Mutating a nanobody against a Bacillales carrier domain-containing protein

Target, a carrier domain-containing protein from Bacillales: MNKEKMIELVKVAINDVLNDEDKTITDSTKLFEDLDLDSTSIIELLMALEDNIPELSIDPEDLRAEHFESVNTLADYALNHMGEKVY

Starting nanobody, with residues numbered sequentially along the chain: QVQLVESGGGLVQAGGSLRLSCAASGFTIINDINHWYRQAPGKEREWVAAIYNASGRTHYADSVKGRFTISRDNAKNTVYLQMNSLKPEDTAVYYCNVQRFYRGAREEEYWGQGTQVTVSS

The two are predicted to dock like this:
């Protein structure tokens, strides 16, 4: 899994949540400010990522707001949580 | 206005059980992450469990795995912690926490006031 592929998977998950095929999304798109997502939609987005990416293991203890700033930052978070969790 | 109210704490013998409740008001919890934390006297606050309310996915600290179960009732806007096989080491104030994310890379955590659990040997 590389950054470009993860960005595409994040975009797919965003479209699943928004159900809006016409919205333009880039890696710099801000999730709250540009897409008008709210706190409920952010959790739905996280669930969609987990469902679409079997190797992704979200750790609730380390999840922070900076991870949801943009498409790019969410992709970075997801890349850092691929595979078995080391605890 | 968001409020979390814990209940169900008390004094229990080792090996016993308690069920904690965390009732939320002022918001719907269904798409938030709910956590339980605990703090024993003289110790740092310790994470215990989490639930993603929409999916029902759960995560546990190793010290409670197999003994504690986190659950939710979205219709009652309430999260629970079923504590079985209690040990004196489980003695602590237990806190309910909701984690919520906002625009501008901001987050808020909402905390209850806590409920005391005391496990006697």
């Amino acid at each position: 899994m590389n950054k470009e592929k993860m960005i595409e998977l994040v975009k797919v998950a965003i479209n699943d949540v928004l159900n809006d095929e016409d919205k333009t999304i880039t890696d710099s798109t801000k999730l709250f400010e540009d897409l008008d997502l709210d706190s409920t939609s952010i959790i739905e987005l996280l669930m969609a990522l987990e469902d679409n990416i079997p190797e992704l293991s979200i750790d609730p203890e380390d999840l922070r707001a900076e991870h949801f700033e943009s498409v790019n930052t969410l992709a970075d978070y997801a890349l850092n949580h691929m595979g078995e969790k080391v605890y | 206005q968001v409020q979390l109210v814990e209940s169900g704490g008390g004094l229990v013998q080792a090996g016993g059980s308690l069920r904690l409740s965390c009732a939320a008001s002022g918001f719907t919890i269904i798409n938030d992450i709910n956590h339980w934390y605990r703090q024993a006297p003289g110790k740092e606050r310790e994470w215990v469990a989490a639930i993603y309310n929409a999916s029902g996915r759960t995560h546990y600290a190793d010290s409670v795995k197999g003994r504690f179960t986190i659950s939710r009732d979205n219709a009652k806007n309430t999260v629970y912690l079923q504590m079985n096989s209690l040990k004196p080491e489980d003695t602590a104030v237990y806190y309910c926490n909701v984690q919520r994310f906002y625009r501008g890379a901001r987050e808020e955590e909402y905390w209850g006031q806590g409920t005391q659990v005391t496990v006697s040997s």

All structures here were modeled, so every effect on binding is a prediction rather than a measurement.

1. The first mutation was Glu107 to His in CDR3. The glutamate lay against target Arg64 and Ala65 and hydrogen-bonded to the Ala65 backbone. Against the starting baseline, this mutant lost heavily on predicted affinity. It could not be placed reliably on the target; histidine may be a poor substitute for a flexible acid beside an arginine.

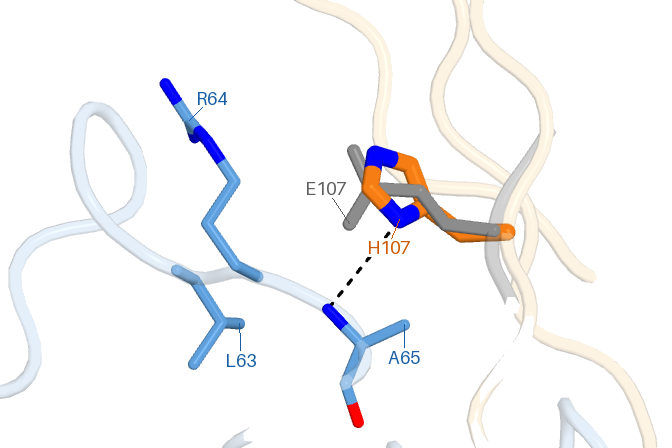
Glu107 to His near target Leu63, Arg64 and Ala65, with the old side chain gray, the new one orange and target residues blue. Throughout, dashed lines are the polar contacts of just the one model drawn; the text goes by what most predictions agree on, which may be fewer bonds.

2. Tyr102 to Leu replaced a CDR3 residue that only grazed target Phe32. Predicted affinity went up, and this became the baseline. Leucine brushed target Phe32 and Ser39, while binder Glu107 lost its packing against target Arg64. Those small shifts did not explain the gain.

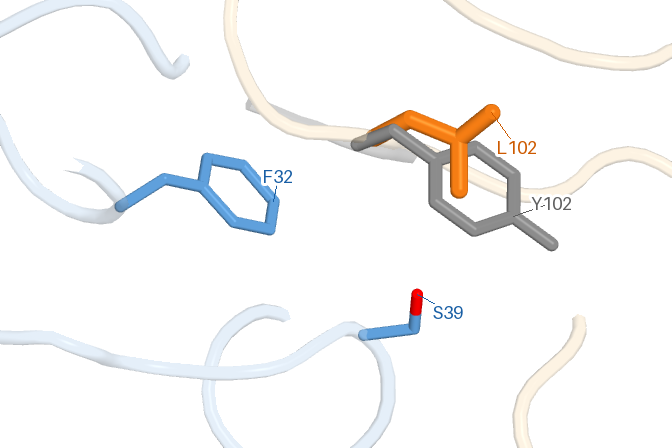
Tyr102 to Leu beside target Phe32 and Ser39.

3. Phe101 to Tyr, Leu102 to Ile and Arg103 to Lys came together. Phe101 sat among target Ile43, Leu63, Arg64, Ala65 and Phe68, with a backbone hydrogen bond to Ser39. Leu102 skimmed target Phe32 and Ser39, and Arg103 rested on Phe32. The mutant was predicted to bind far more loosely and had no dependable pose. An added hydroxyl in Phe101's largely hydrophobic site was one possible cause.

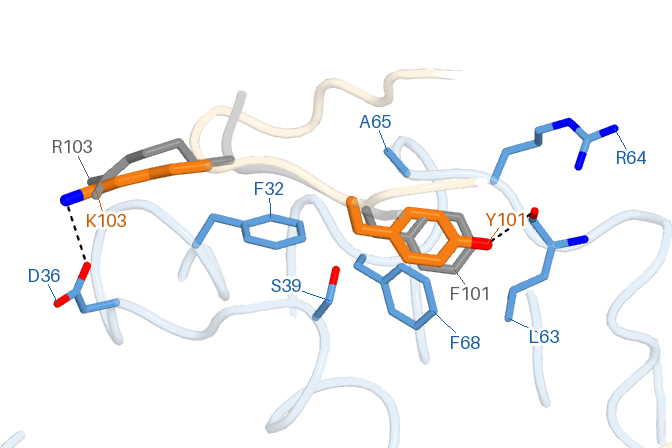
Phe101 to Tyr and Arg103 to Lys, with target Phe32, Asp36, Leu63 and Phe68.

4. This mutant combined Ala50 to Tyr and Tyr52 to Val in CDR2 with Ala105 to Lys in CDR3. Ala50 touched target Pro60, Tyr52 covered target Ile43, Leu46 and Met47, and Ala105 met target Glu69. The set likely disfavored complex formation strongly, and no convincing arrangement emerged. Crowding at Pro60 or uncovering the hydrophobic helix face could each have contributed.

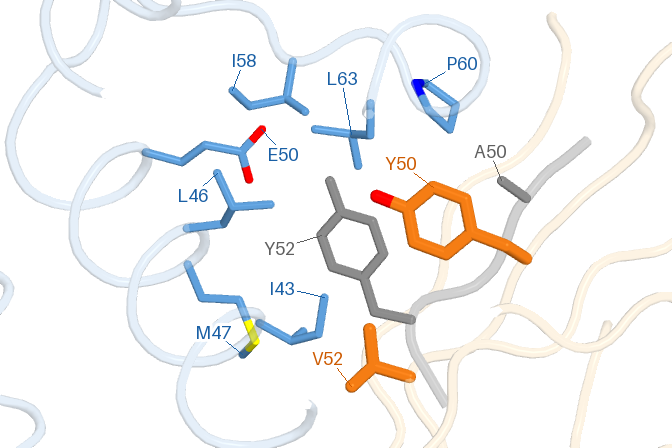
Tyr52 to Val and Ala50 to Tyr near target Ile43, Leu46, Met47 and Pro60.

5. Ala50 to Tyr was next paired with Phe101 to Ala and Glu107 to Leu. The original residues contacted target Pro60, the patch around Leu63 and Phe68, and Ala65, respectively. The mutant fell far behind the baseline on predicted affinity, with its position unresolved. Removing the phenyl ring and the hydrogen-bonding carboxylate could both be costly, but neither effect could be separated from that of Tyr50.

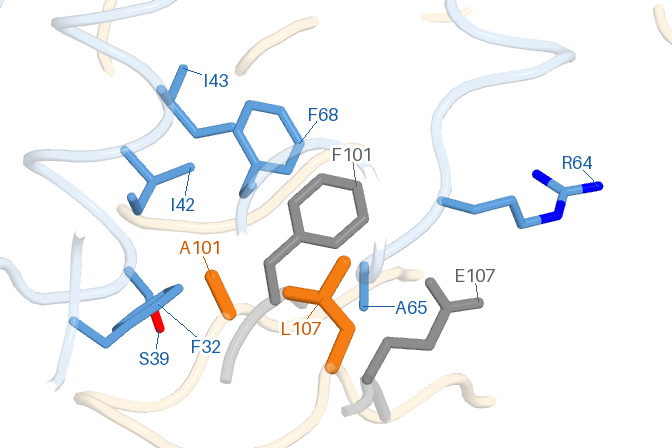
Phe101 to Ala and Glu107 to Leu, overlaid on the baseline pose near target Ile43, Ala65 and Phe68.

6. Gly104 to Tyr added a side chain where CDR3 made only a backbone hydrogen bond to target Glu33. Modeled affinity rose, and the mutation joined Leu102 in the baseline. Tyrosine kept the bond and also leaned against Glu33. It probably helped by burying more surface, and perhaps by restraining the loop more than glycine could.

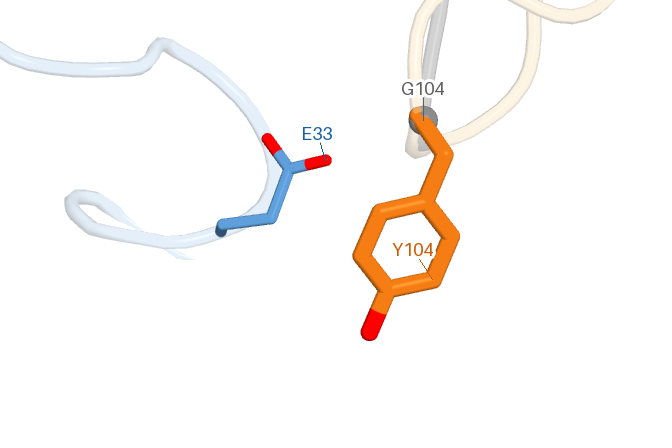
Gly104 to Tyr beside target Glu33.

7. Ala50 to Gln lengthened the small residue touching target Pro60. The mutant was predicted to bind more loosely. Glutamine still reached Pro60, but binder His35 and His59 both lost contact with it. The longer side chain seemed to displace its neighbors, which in this background may have been costly.

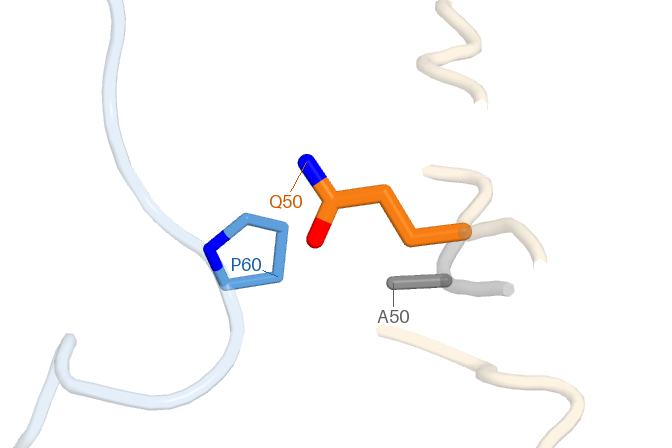
Ala50 to Gln beside target Pro60.

8. Ser55 to Ala removed a hydroxyl from a CDR2 residue resting on target Met47. This likely left complex formation about unaffected, and the baseline stayed. Alanine made no consistent target contact, suggesting that serine's contact had contributed little.

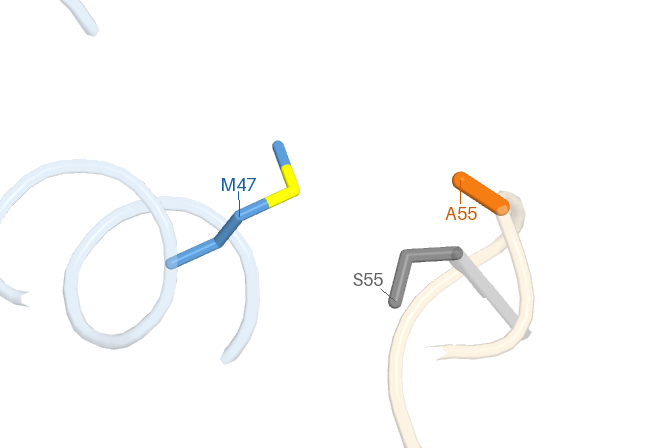
Ser55 to Ala beside target Met47.

9. Asn31 to Ser shortened a CDR1 residue that both hydrogen-bonded to and pressed against target Thr40. The mutant lost to the baseline on predicted affinity. Serine retained the bond but not the packing. Binder Tyr52 also let go of target Leu46, while binder Phe101 gained a backbone hydrogen bond to target Ser39. Thinner coverage of this helix was a plausible cause.

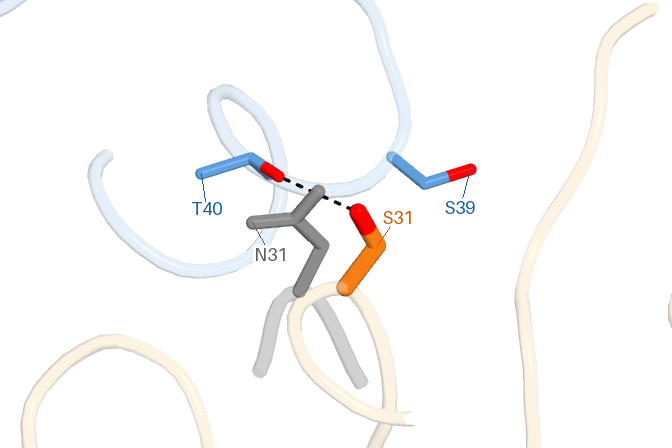
Asn31 to Ser near target Ser39 and Thr40.

10. Ile33 to Trp, Phe101 to Leu and Arg103 to Lys were combined. Ile33 touched target Ile43, and Phe101 filled the patch between target Ile42, Ile43, Leu63 and Phe68. Arg103 lay on target Phe32, hydrogen-bonded to its backbone and formed a salt bridge with Asp36. Computed affinity dropped sharply, and no trustworthy complex was obtained. Tryptophan may have been too bulky, or leucine too small to replace the ring.

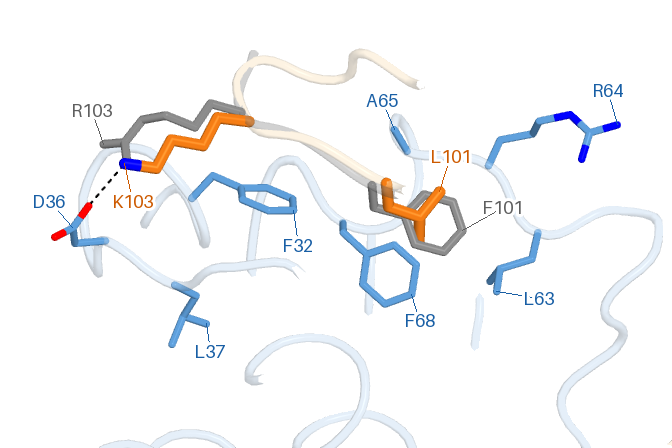
Phe101 to Leu and Arg103 to Lys, with target Phe32, Asp36, Leu63 and Phe68.

11. Arg103 to Val, on its own, changed the residue holding target Phe32 and Asp36. Binding was predicted to loosen. Valine nestled against target Phe32, Asp38 and Ser39 but made neither of arginine's polar interactions. Binder Tyr104 lost its hydrogen bond to target Glu33. In CDR1, Ile30 reached target Thr40, and Asn31 traded its Thr40 bond for bonds to the target's Ser39 and Ile43 backbone. A long, positive side chain probably suited this acidic edge better.

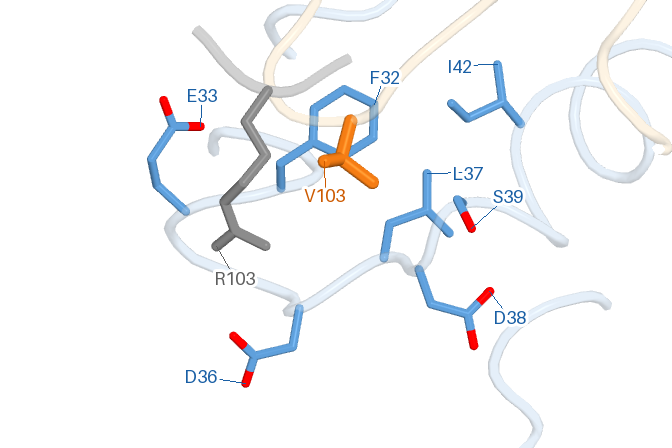
Arg103 to Val near target Phe32, Glu33, Asp36, Asp38 and Ser39.

12. Asn31 to Ser, Phe101 to Tyr and Arg103 to Ile altered the residues contacting target Thr40, the Leu63 and Phe68 patch, and Phe32 and Asp36, respectively. Together they likely disfavored complex formation by a wide margin, leaving the binding mode uncertain. Ser31 and a branched residue at 103 had each been unfavorable alone, so Tyr101 could not be singled out.

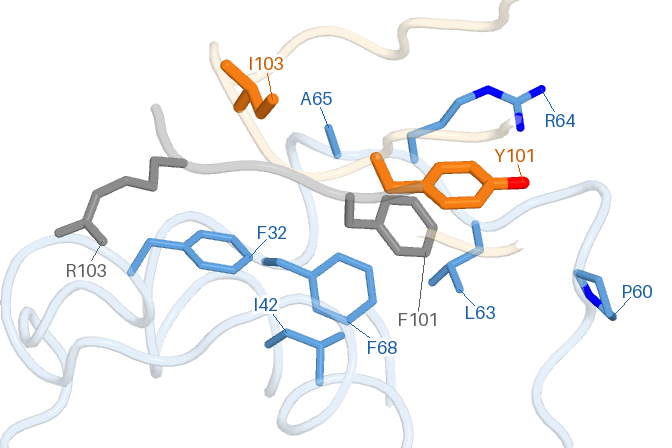
Phe101 to Tyr and Arg103 to Ile, with target Phe32, Ile42, Leu63 and Phe68.

13. Asn31 to Ser came with Ala54 to Ile and Ser55 to Ala. Asn31 engaged target Thr40, Ala54 had no lasting contact, and Ser55 touched target Met47. The mutant beat the baseline on predicted affinity, and all three mutations were carried forward. Ile54 settled onto target Thr40 and Ile43, Ser31 kept the Thr40 hydrogen bond, and Ala55 touched Met47. Binder Phe101 gained a backbone bond to target Ser39 but left Ile43. Since neither Ser31 nor Ala55 had helped alone, Ile54's hydrophobic packing was the likeliest source of the gain, though it was never tested separately.

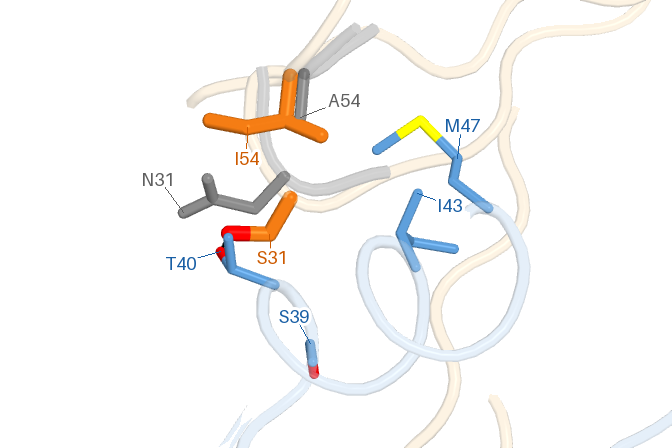
Asn31 to Ser and Ala54 to Ile near target Ser39, Thr40, Ile43 and Met47.

14. Ile30 to Arg put a charge on a CDR1 residue with no regular target contact. Predicted affinity held steady, so the baseline was kept. Arginine found no partner either, which probably explained why positive charge did nothing here despite the acidic target.

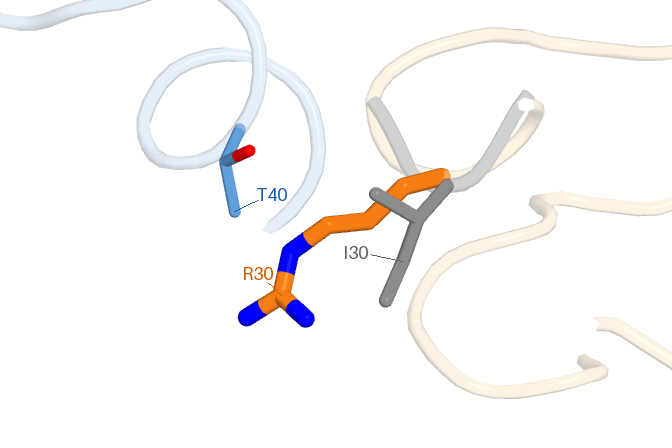
Ile30 to Arg near target Thr40.

15. Ile30 to Arg was joined by Ala50 to Gln and Arg103 to Lys. Ile30 was free of the target, Ala50 touched target Pro60, and Arg103 contacted target Phe32 and Asp36. Modeled binding was about as tight as before, and the set was not kept. Arg30 grazed target Thr40, and Lys103 stayed on Phe32 without the Asp36 salt bridge. Gln50 met Pro60 while binder His35 and His59 lost it. New contacts, binder Tyr37 with target Glu61 and binder Ala105 with target Glu66, may have compensated. The salt bridge appeared dispensable in this combination.

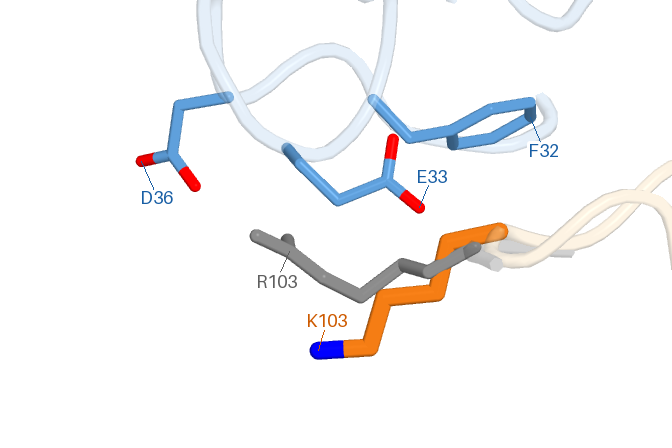
Arg103 to Lys near target Phe32, Glu33 and Asp36.

16. Ile33 to Trp, Ala105 to Leu and Glu107 to Leu came together. Ile33 lay on target Ile43, Ala105 skimmed target Glu33, Ala65 and Glu69, and Glu107 touched target Ala65 and bonded to its backbone. The set likely disfavored complex formation severely, and no credible pose remained. Leucine could not reproduce glutamate's side-chain hydrogen bond, though added bulk at 33 or 105 might also have been responsible.

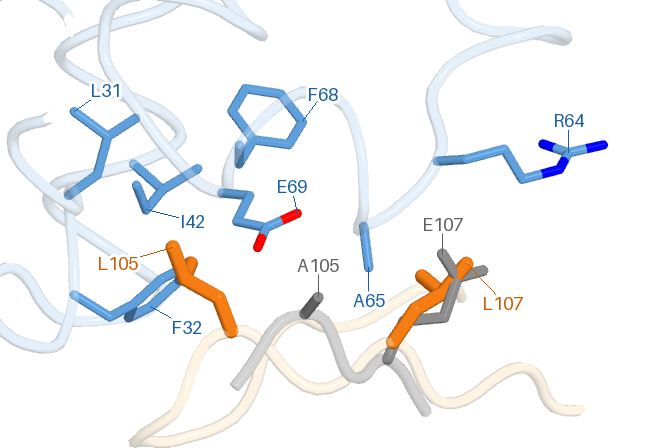
Ala105 to Leu and Glu107 to Leu, overlaid on the baseline pose near target Arg64, Ala65 and Glu69.

17. Ala50 to Gln, at the contact with target Pro60, was tried alone on the newer baseline. It tied on predicted affinity and was not adopted. Glutamine again touched Pro60 at the expense of binder His35 and His59. Unlike in mutant 7, binder Tyr37 reached target Glu61 and binder Glu107 formed a salt bridge with target Arg64, possibly offsetting the loss.

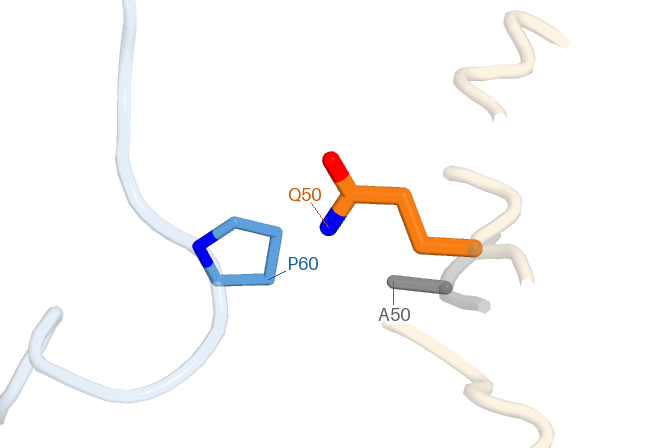
Ala50 to Gln beside target Pro60.

18. Asn34 to Thr changed a CDR1 residue that made no sustained target contact. Computed affinity stayed about level, leaving the baseline in place. Threonine was also out of reach of the target, so it presumably had little to alter.

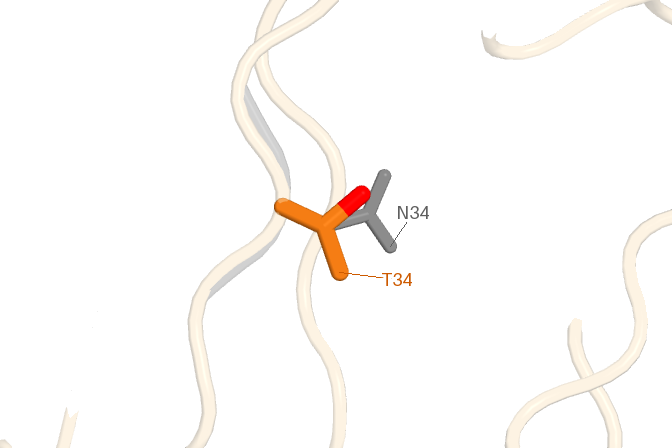
Asn34 to Thr, with no target residue close enough to show.

19. Arg106 to Met removed a charge from a CDR3 residue that just brushed target Ala65. The mutant was predicted to bind with roughly unchanged tightness and was not retained. Methionine made the same marginal contact, suggesting the charge mattered little.

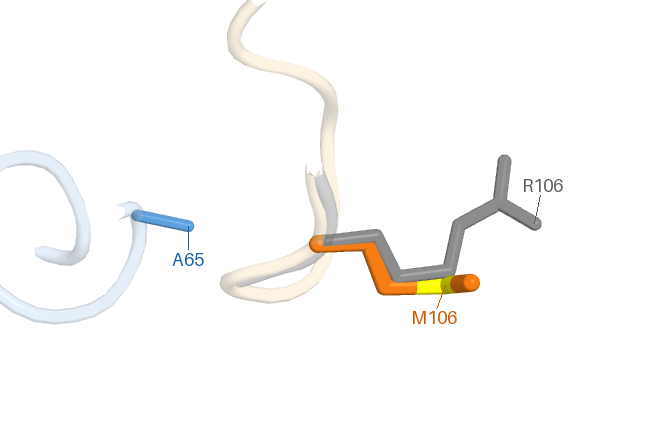
Arg106 to Met beside target Ala65.

The best design was mutant 13, carrying Asn31 to Ser, Ala54 to Ile, Ser55 to Ala, Tyr102 to Leu and Gly104 to Tyr. Its interface was modeled with confidence, and its predicted affinity was far better than the starting nanobody's.

Final sequence: QVQLVESGGGLVQAGGSLRLSCAASGFTIISDINHWYRQAPGKEREWVAAIYNIAGRTHYADSVKGRFTISRDNAKNTVYLQMNSLKPEDTAVYYCNVQRFLRYAREEEYWGQGTQVTVSS

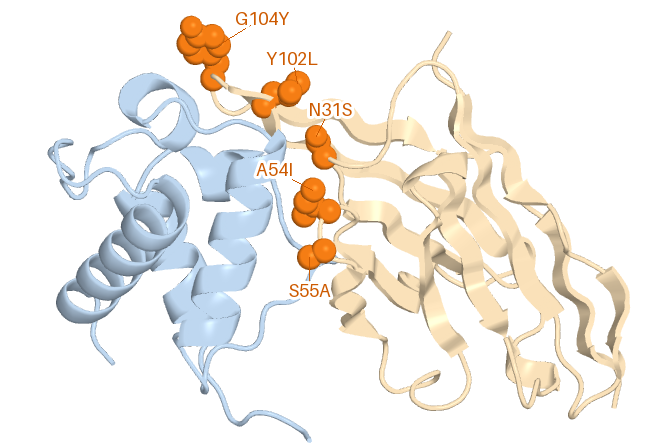
The final complex, with the target pale blue, the binder pale orange and the mutated side chains as orange spheres.

Overall, the predictions favored hydrophobic coverage of the target helix bearing Thr40, Ile43, Leu46 and Met47, supplied by binder Ile33, Tyr52 and Ile54. They also favored keeping binder Phe101 against target Ile42, Leu63 and Phe68. Every mutant that replaced Ile33, Tyr52 or Phe101 fared far worse, although each carried other mutations. At target Pro60, a small binder Ala50 left room for His35 and His59 to pack alongside Trp47; glutamine there was neutral at best.

Around that core, the models favored a long basic residue at binder position 103 near target Phe32 and Asp36, and Glu107 bonding to the backbone of target Ala65. Tyr104 against target Glu33 and Leu102 each improved predicted binding alone. Binder Arg57 paired with target Glu50 and Asp51, and binder Gln99 bonded to the backbone of target Leu63, but neither was varied.

The predictions argued against Val at binder position 103, His at 107 and Ser31 on its own, and more tentatively against large aromatics at 33 or 50. The single mutations at 30, 34, 55 and 106 offered no predicted gain.